# Substitutions in a minibinder against the Mor transcription activator domain-containing protein

The target was the Mor transcription activator domain-containing protein.

Target sequence: METMIFKTPCQTERETRDLAIYNEYNALIAVEGQSKTLVTEHLMKKYNIHSAGTIYLIRRRVEKKLEAQKGGINGTK

Starting binder sequence: SKARELREMIRELRRLLRKIRRRARRLGRAAAERENRRRLEALAYRIIRRLRRIGEDRLAGQVRAHIENNPGVPAEDLAQALIMAAELAKNKL

The two are predicted to dock like this:
């Protein structure tokens, strides 16, 4: 991100939730033998999300944001 | 059976995902995206009708919502989201 962007309360809440889902997913699937399906179902219940597809899309959004940050946008100026 | 129908729909989505990727290589991602999105949406609406015929109305609603509520999402990501939703529904049978 090249400039500071002000965020609404709704944007902040969504981004916080999305990041939490991403981090929890990665931590839970790192357990040897863990089922991606069970982790997905767990997160759906925890965050009141009704589709596994939504969990996937949230994870993709966070991944792309993090990739953009690594791609030099967030590097030392 | 519902399981067989869901397996068939998942196979169709995976075949289309391969075509989505191939077209992006041939035409460039931006140029391919409009056609890839169009093809995915056409398949999704056929899947919605099939799901309703076999009594999977909840999954049919999820497929519709994914298509209609995510207009800016790349076709590749949307296809994978539909696959995940269908896989979970299949596992619950």
């Amino acid at each position: 991100m090249e400039t500071m962007i002000f965020k609404t309360p709704c944007q902040t809440e969504r981004e916080t939730r999305d990041l939490a889902i991403y981090n929890e997913y990665n931590a839970l699937i790192a357990v040897e033998g863990q089922s991606k399906t069970l982790v997905t179902e767990h997160l759906m219940k925890k965050y009141n999300i009704h589709s596994a597809g939504t969990i996937y899309l949230i994870r993709r959004r966070v991944e792309k944001k993090l990739e953009a940050q690594k791609g030099g946008i967030n590097g030392t100026k | 059976s519902k399981a067989r129908e869901l397996r068939e729909m998942i196979r169709e989505l995976r075949r289309l995902l391969r075509k989505i990727r191939r077209r992006a290589r041939r035409l460039g991602r931006a140029a391919a995206e409009r056609e890839n999105r169009r093809r995915l949406e056409a398949l999704a609406y056929r899947i919605i009708r099939r799901l309703r015929r076999i009594g999977e109305d909840r999954l049919a609603g999820q497929v519709r919502a994914h298509i209609e509520n995510n207009p800016g999402v790349p076709a590749e990501d949307l296809a994978q989201a539909l696959i995940m939703a269908a896989e979970l529904a299949k596992n619950k049978l």

Every structure and binding outcome described here came from computation, and none was measured in an experiment.

## M84T

Replacing M84, in the binder's fourth helix, with threonine was predicted to be severely damaging. Methionine had rested against A52 and Y56 of the target, whereas the mutant could not be placed on the target with confidence. Threonine is short and branches at its beta carbon, so it probably lacked the reach of methionine and may also have suited the helix less well. The starting sequence remained the working design.

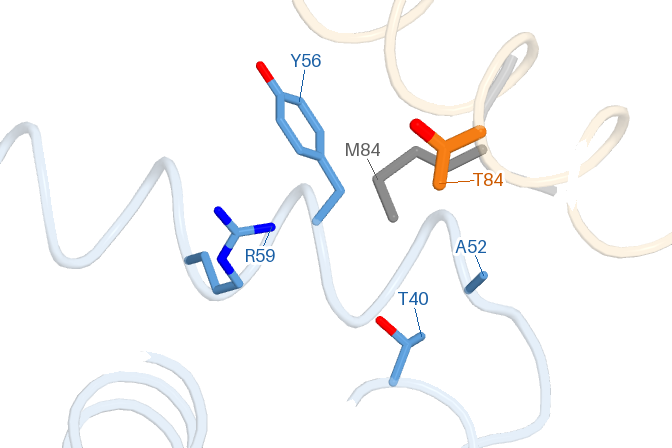
M84T laid onto the earlier design's pose near target T40, A52, Y56 and R59, with the old side chain in gray, the new one in orange and the target's residues in blue. Throughout, dashed lines are the polar contacts of just the one model drawn; a bond that most other predictions lack is treated as absent in the text.

## M84H

A histidine at the same position, M84H, was predicted to bind far worse than the working design. It still lay against the target's Y56 but no longer met A52. A rigid ring close to the backbone may have been unable to follow the surface as the flexible methionine chain did. M84 was retained.

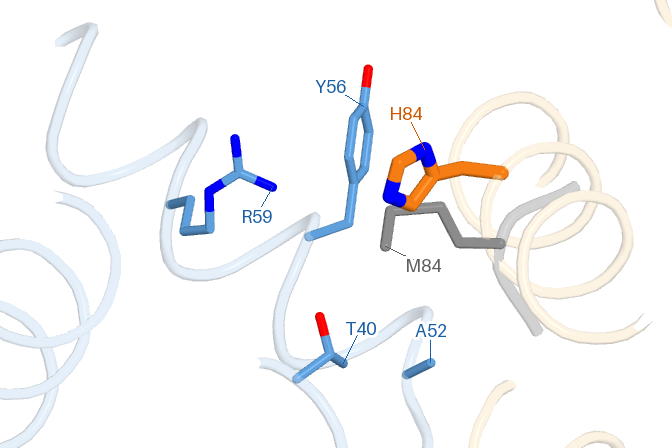
M84H with target residues T40, A52, Y56 and R59.

## Q62L

The Q62L mutant, altered in the third helix, was more likely to bind, by the model. Glutamine had formed a hydrogen bond to the backbone of the target's H50 and leaned on S51, both in a loop. Leucine gave up the hydrogen bond and made close contact with both residues.

A hydrogen bond at a protein surface often gains little, because both partners could otherwise bond to water. Covering this loop with a nonpolar side chain was plausibly worth more. The mutant became the working design.

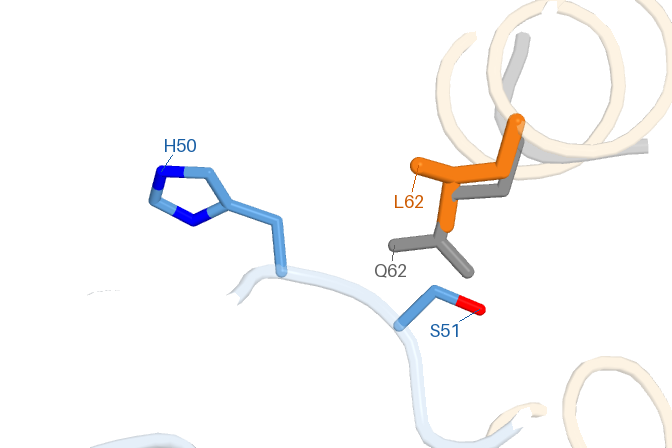
Q62L beside target residues H50 and S51.

## R29I

In the second helix, R29I was predicted to be highly damaging. The arginine had made no lasting contact with the target, yet the isoleucine mutant had no reliable bound arrangement. The contacts did not explain this result, although an effect on the binder's own structure was possible. The substitution was discarded.

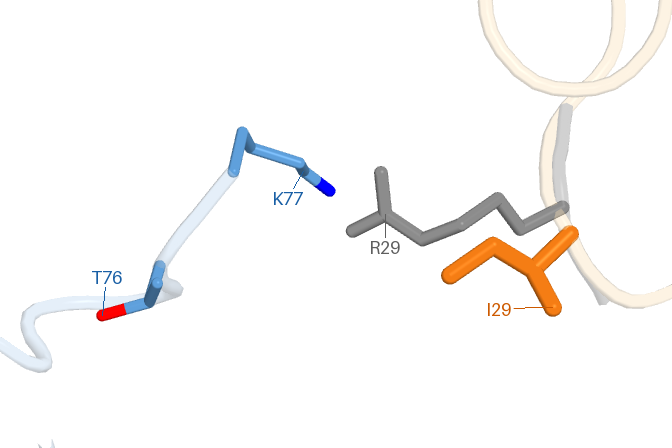
R29I laid onto the earlier design's pose, with target residues T76 and K77.

## K92R

K92R, near the end of the fourth helix, was predicted to be tolerated, with essentially no gain or loss. In the working design, lysine formed a salt bridge with the target's E41, and arginine formed the same bridge. Both side chains carry a positive charge on a long, flexible stem, which probably made them interchangeable here. The working design kept its lysine.

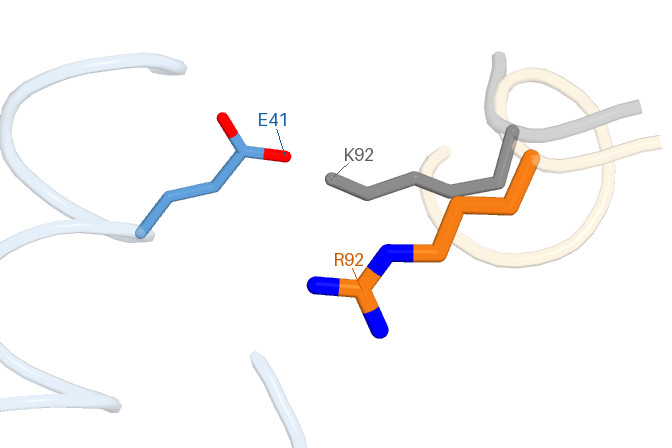
K92R with target residue E41.

## Q80R

With Q80R in the fourth helix, the binder became much less likely to bind, by the model. Arginine lay against the target's Y56, as glutamine had, but the binder shifted on the target and its K92 lost the salt bridge to target E41. The added length and positive charge may have been hard to accommodate beside a target helix that carries basic residues of its own. Preserving the local contact had not preserved the whole interface, and Q80 stayed.

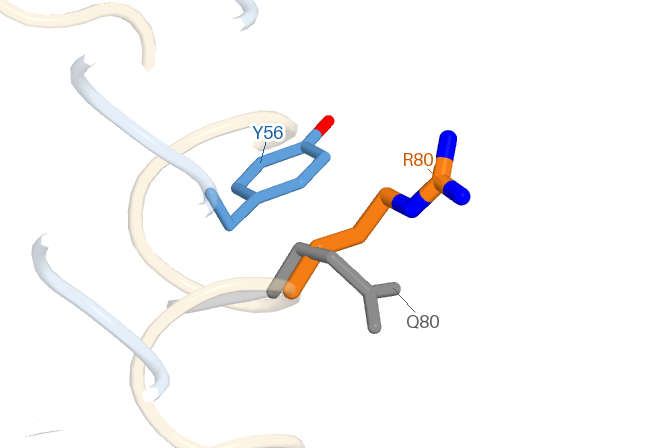
Q80R with target residue Y56.

## L88I

Exchanging leucine for its isomer in the fourth helix, L88I, was predicted to make binding far worse. Leucine had nestled against E41, M44 and A52 of the target. Isoleucine only grazed E41 and A52 and lost M44, and the salt bridge from binder K92 to target E41 disappeared as well.

The two residues are similar in size and hydrophobicity, but isoleucine branches closer to the backbone. The result suggested that this site needed nonpolar bulk held farther out from the helix. The substitution was not kept.

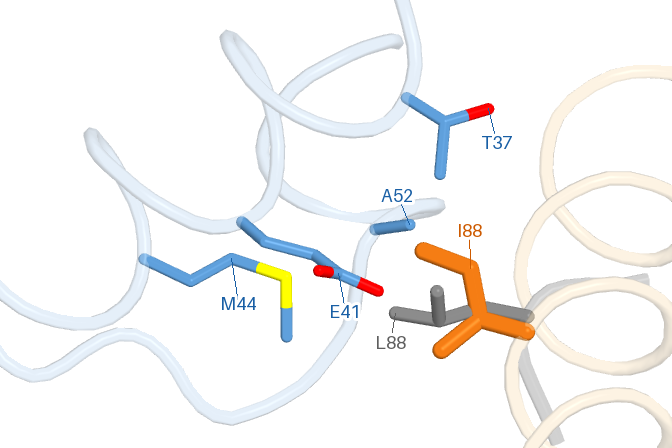
L88I among target residues T37, E41, M44 and A52.

## R29L

R29L was also predicted to bind far worse than the working design. As with isoleucine, a residue without any persistent target contact was replaced, and the complex could no longer be modelled with confidence. Leucine favors helices, so beta branching could not account for both results. The loss of arginine's charge or the addition of exposed nonpolar surface might have mattered, but the interface offered no explanation. R29 was retained.

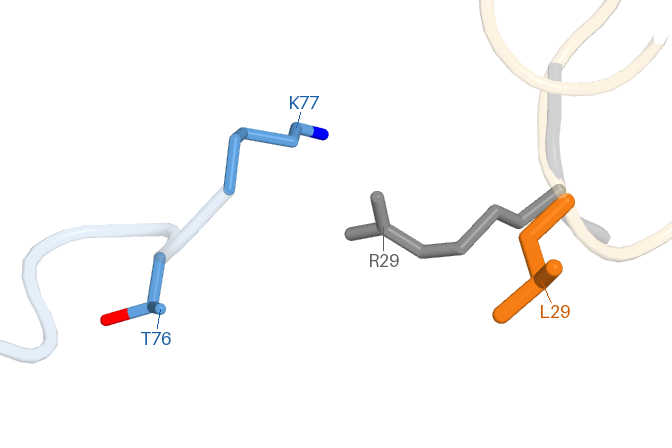
R29L laid onto the earlier design's pose, with target residues T76 and K77.

## M84E

Introducing glutamate with M84E was predicted to be advantageous. The new side chain lay against the target's A52 and Y56, just as methionine had, so the contacts alone did not account for the gain.

Glutamate and methionine both begin with a slender stem of two methylene groups, which threonine and histidine lack. That stem probably preserved the fit, while the negative tip may have suited the positive charge of the target's nearby K36. The mutant, carrying Q62L and M84E, became the working design.

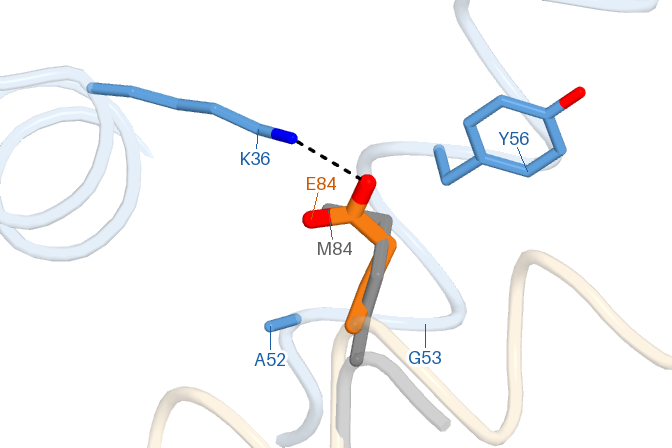
M84E with target residues K36, A52, G53 and Y56.

## A81L

The A81L substitution in the fourth helix left the binder far less likely to bind, by the model. Alanine had fitted against G53 and L57 of the target, and with leucine no dependable complex emerged. Glycine has no side chain and lets a partner helix come very close. A methyl group suited that narrow space, whereas leucine probably held the helices apart. A81 was kept.

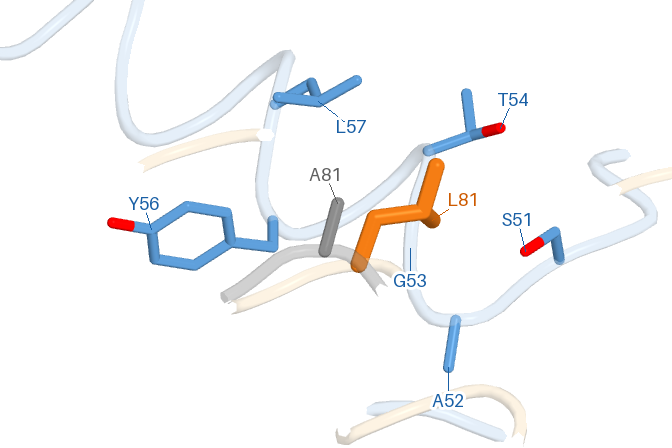
A81L laid onto the earlier design's pose, with target residues S51, A52, G53, T54, Y56 and L57.

## L88R

Arginine at position 88, the L88R mutant, was predicted to be very damaging. Leucine's contacts with target E41, M44 and A52 gave way to a complex too uncertain to interpret. Although E41 offered an opposite charge, the surface around M44 and A52 is nonpolar, and burying a charged group there was probably costly. The working design was unchanged.

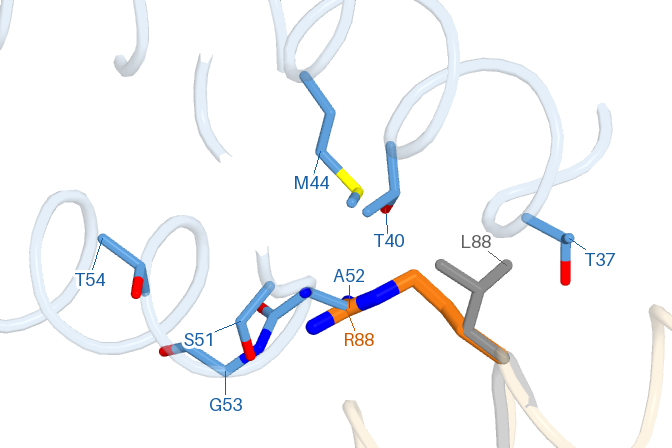
L88R laid onto the earlier design's pose, with target residues T37, T40, M44, S51, A52, G53 and T54.

## A85R

Predicted binding was far worse with A85R, one turn along the fourth helix from A81. Alanine had only brushed the target's S51, A52 and G53, and the arginine mutant had no trustworthy placement on the target. Light contact did not necessarily mean spare room: the alanine may have marked a gap too shallow for a long, charged side chain. With only this replacement tried, size and charge could not be separated. A85 stayed.

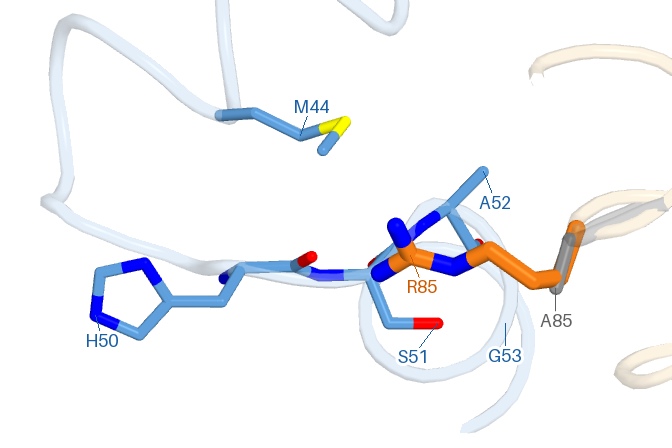
A85R laid onto the earlier design's pose, with target residues M44, H50, S51, A52 and G53.

## A81Q

The A81Q mutant was much less likely to bind, by the model. Where alanine had sat snugly against target G53 and L57, glutamine left the binder's position unresolved. A polar and a nonpolar replacement had now given the same result, which pointed to their larger size as the likely cause. The alanine was again retained.

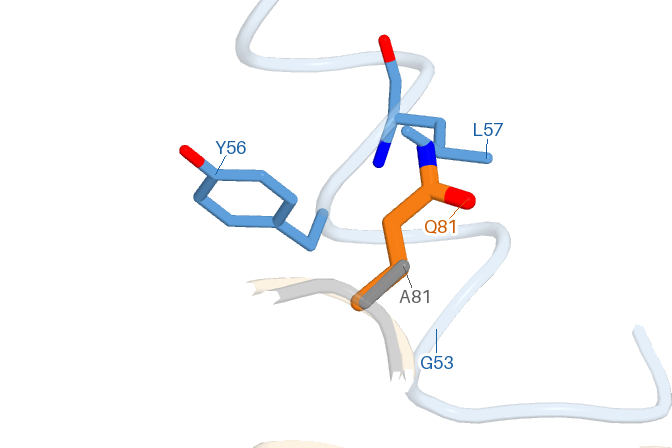
A81Q laid onto the earlier design's pose, with target residues G53, Y56 and L57.

## L88F

With L88F, the binder was predicted to bind better than the working design. Phenylalanine kept leucine's contacts with target E41, M44 and A52 and extended them to T37 and T40. Meanwhile, the binder's E84 lost its contact with target A52.

The broad ring apparently covered a patch that leucine had only partly filled. This agreed with the earlier mutants at the position, since phenylalanine holds its bulk farther out than isoleucine and has none of arginine's charge. L88F joined Q62L and M84E in the working design.

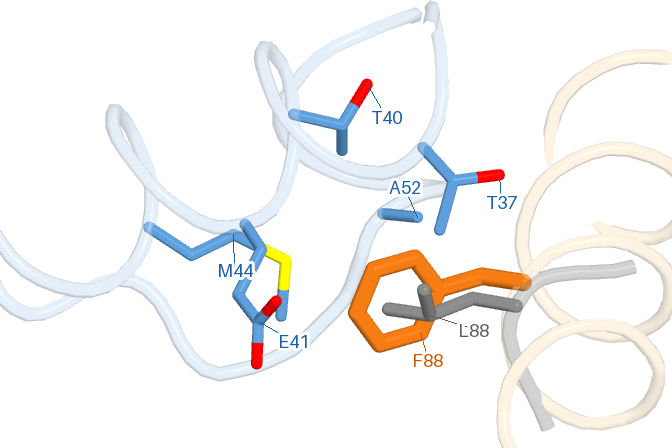
L88F among target residues T37, T40, E41, M44 and A52.

## E84L

Replacing the glutamate at position 84 with leucine, E84L, was predicted to be strongly damaging. In the working design, E84 now formed a salt bridge with target K36 while lying against Y56. Leucine touched A52 and Y56 but could not form the bridge. Elsewhere, binder D77 gained a hydrogen bond to target Y56, but binder L62 lost contact with target S51, and binder H66 no longer rested on target G53 and T54.

The loss of charge was probably only part of the cause, since uncharged methionine had been workable in an earlier design. Leucine's branched shape may also have disturbed the seating of the binder, loosening the third helix's contacts. E84 was kept.

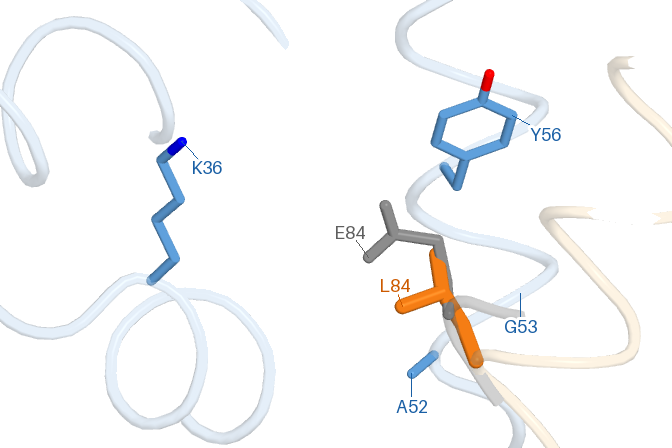
E84L with target residues K36, A52, G53 and Y56.

## D77E

Lengthening the acid at position 77 of the fourth helix, D77E, was predicted to be tolerated, leaving binding about the same. Aspartate and glutamate each lay against the target's R60 and formed salt bridges with R60 and K64. Those long, flexible partners could presumably adjust to an extra methylene group. The working design retained D77.

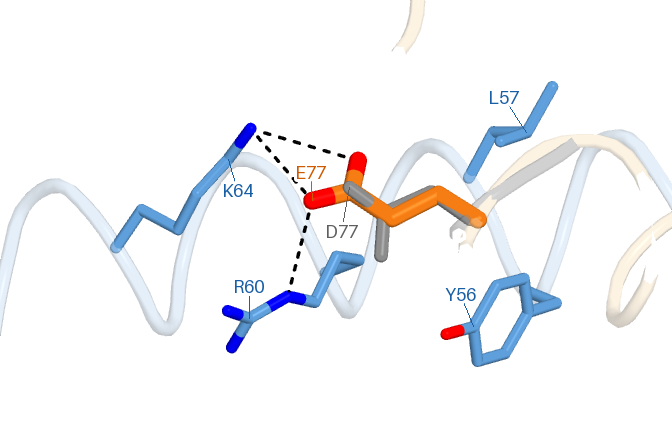
D77E with target residues Y56, L57, R60 and K64.

## The final design

The best design carried Q62L, M84E and L88F, and it was predicted to bind far better than the starting design, with a confidently modelled interface.

Final binder sequence: SKARELREMIRELRRLLRKIRRRARRLGRAAAERENRRRLEALAYRIIRRLRRIGEDRLAGLVRAHIENNPGVPAEDLAQALIEAAEFAKNKL

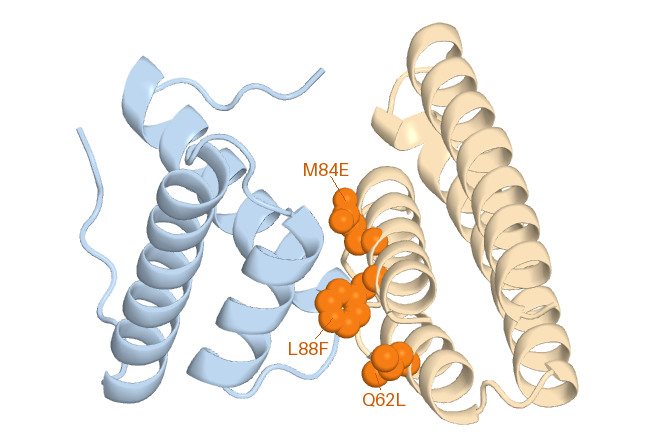
The whole final complex, with the target in pale blue, the binder in pale orange and the side chains that differ from the start as orange spheres.

## What the predictions favored

The binder's fourth helix carried most of the interface. At position 88, the predictions favored a broad nonpolar side chain, best of all phenylalanine, covering target T37, T40, E41, M44 and A52. At position 84 they favored a slender stem with an acidic tip, lying along target Y56 and reaching K36. Small alanines were preferred at 81 and 85, near target G53, and glutamine was preferred to arginine at 80, against Y56.

Complementary charges flanked this center: either acid at binder position 77 for target R60 and K64, and lysine or arginine at 92 for target E41. From the third helix, leucine was favored at 62, against target S51. Binder H66 and N91 formed hydrogen bonds to target S51 and T37, respectively, although neither was varied.

The predictions argued against enlarging the alanines at 81 or 85, against arginine at 80 or 88, against isoleucine at 88, and against threonine, histidine or leucine at 84. They also disfavored replacing the binder's R29 with an aliphatic residue, even though it made no lasting contact with the target.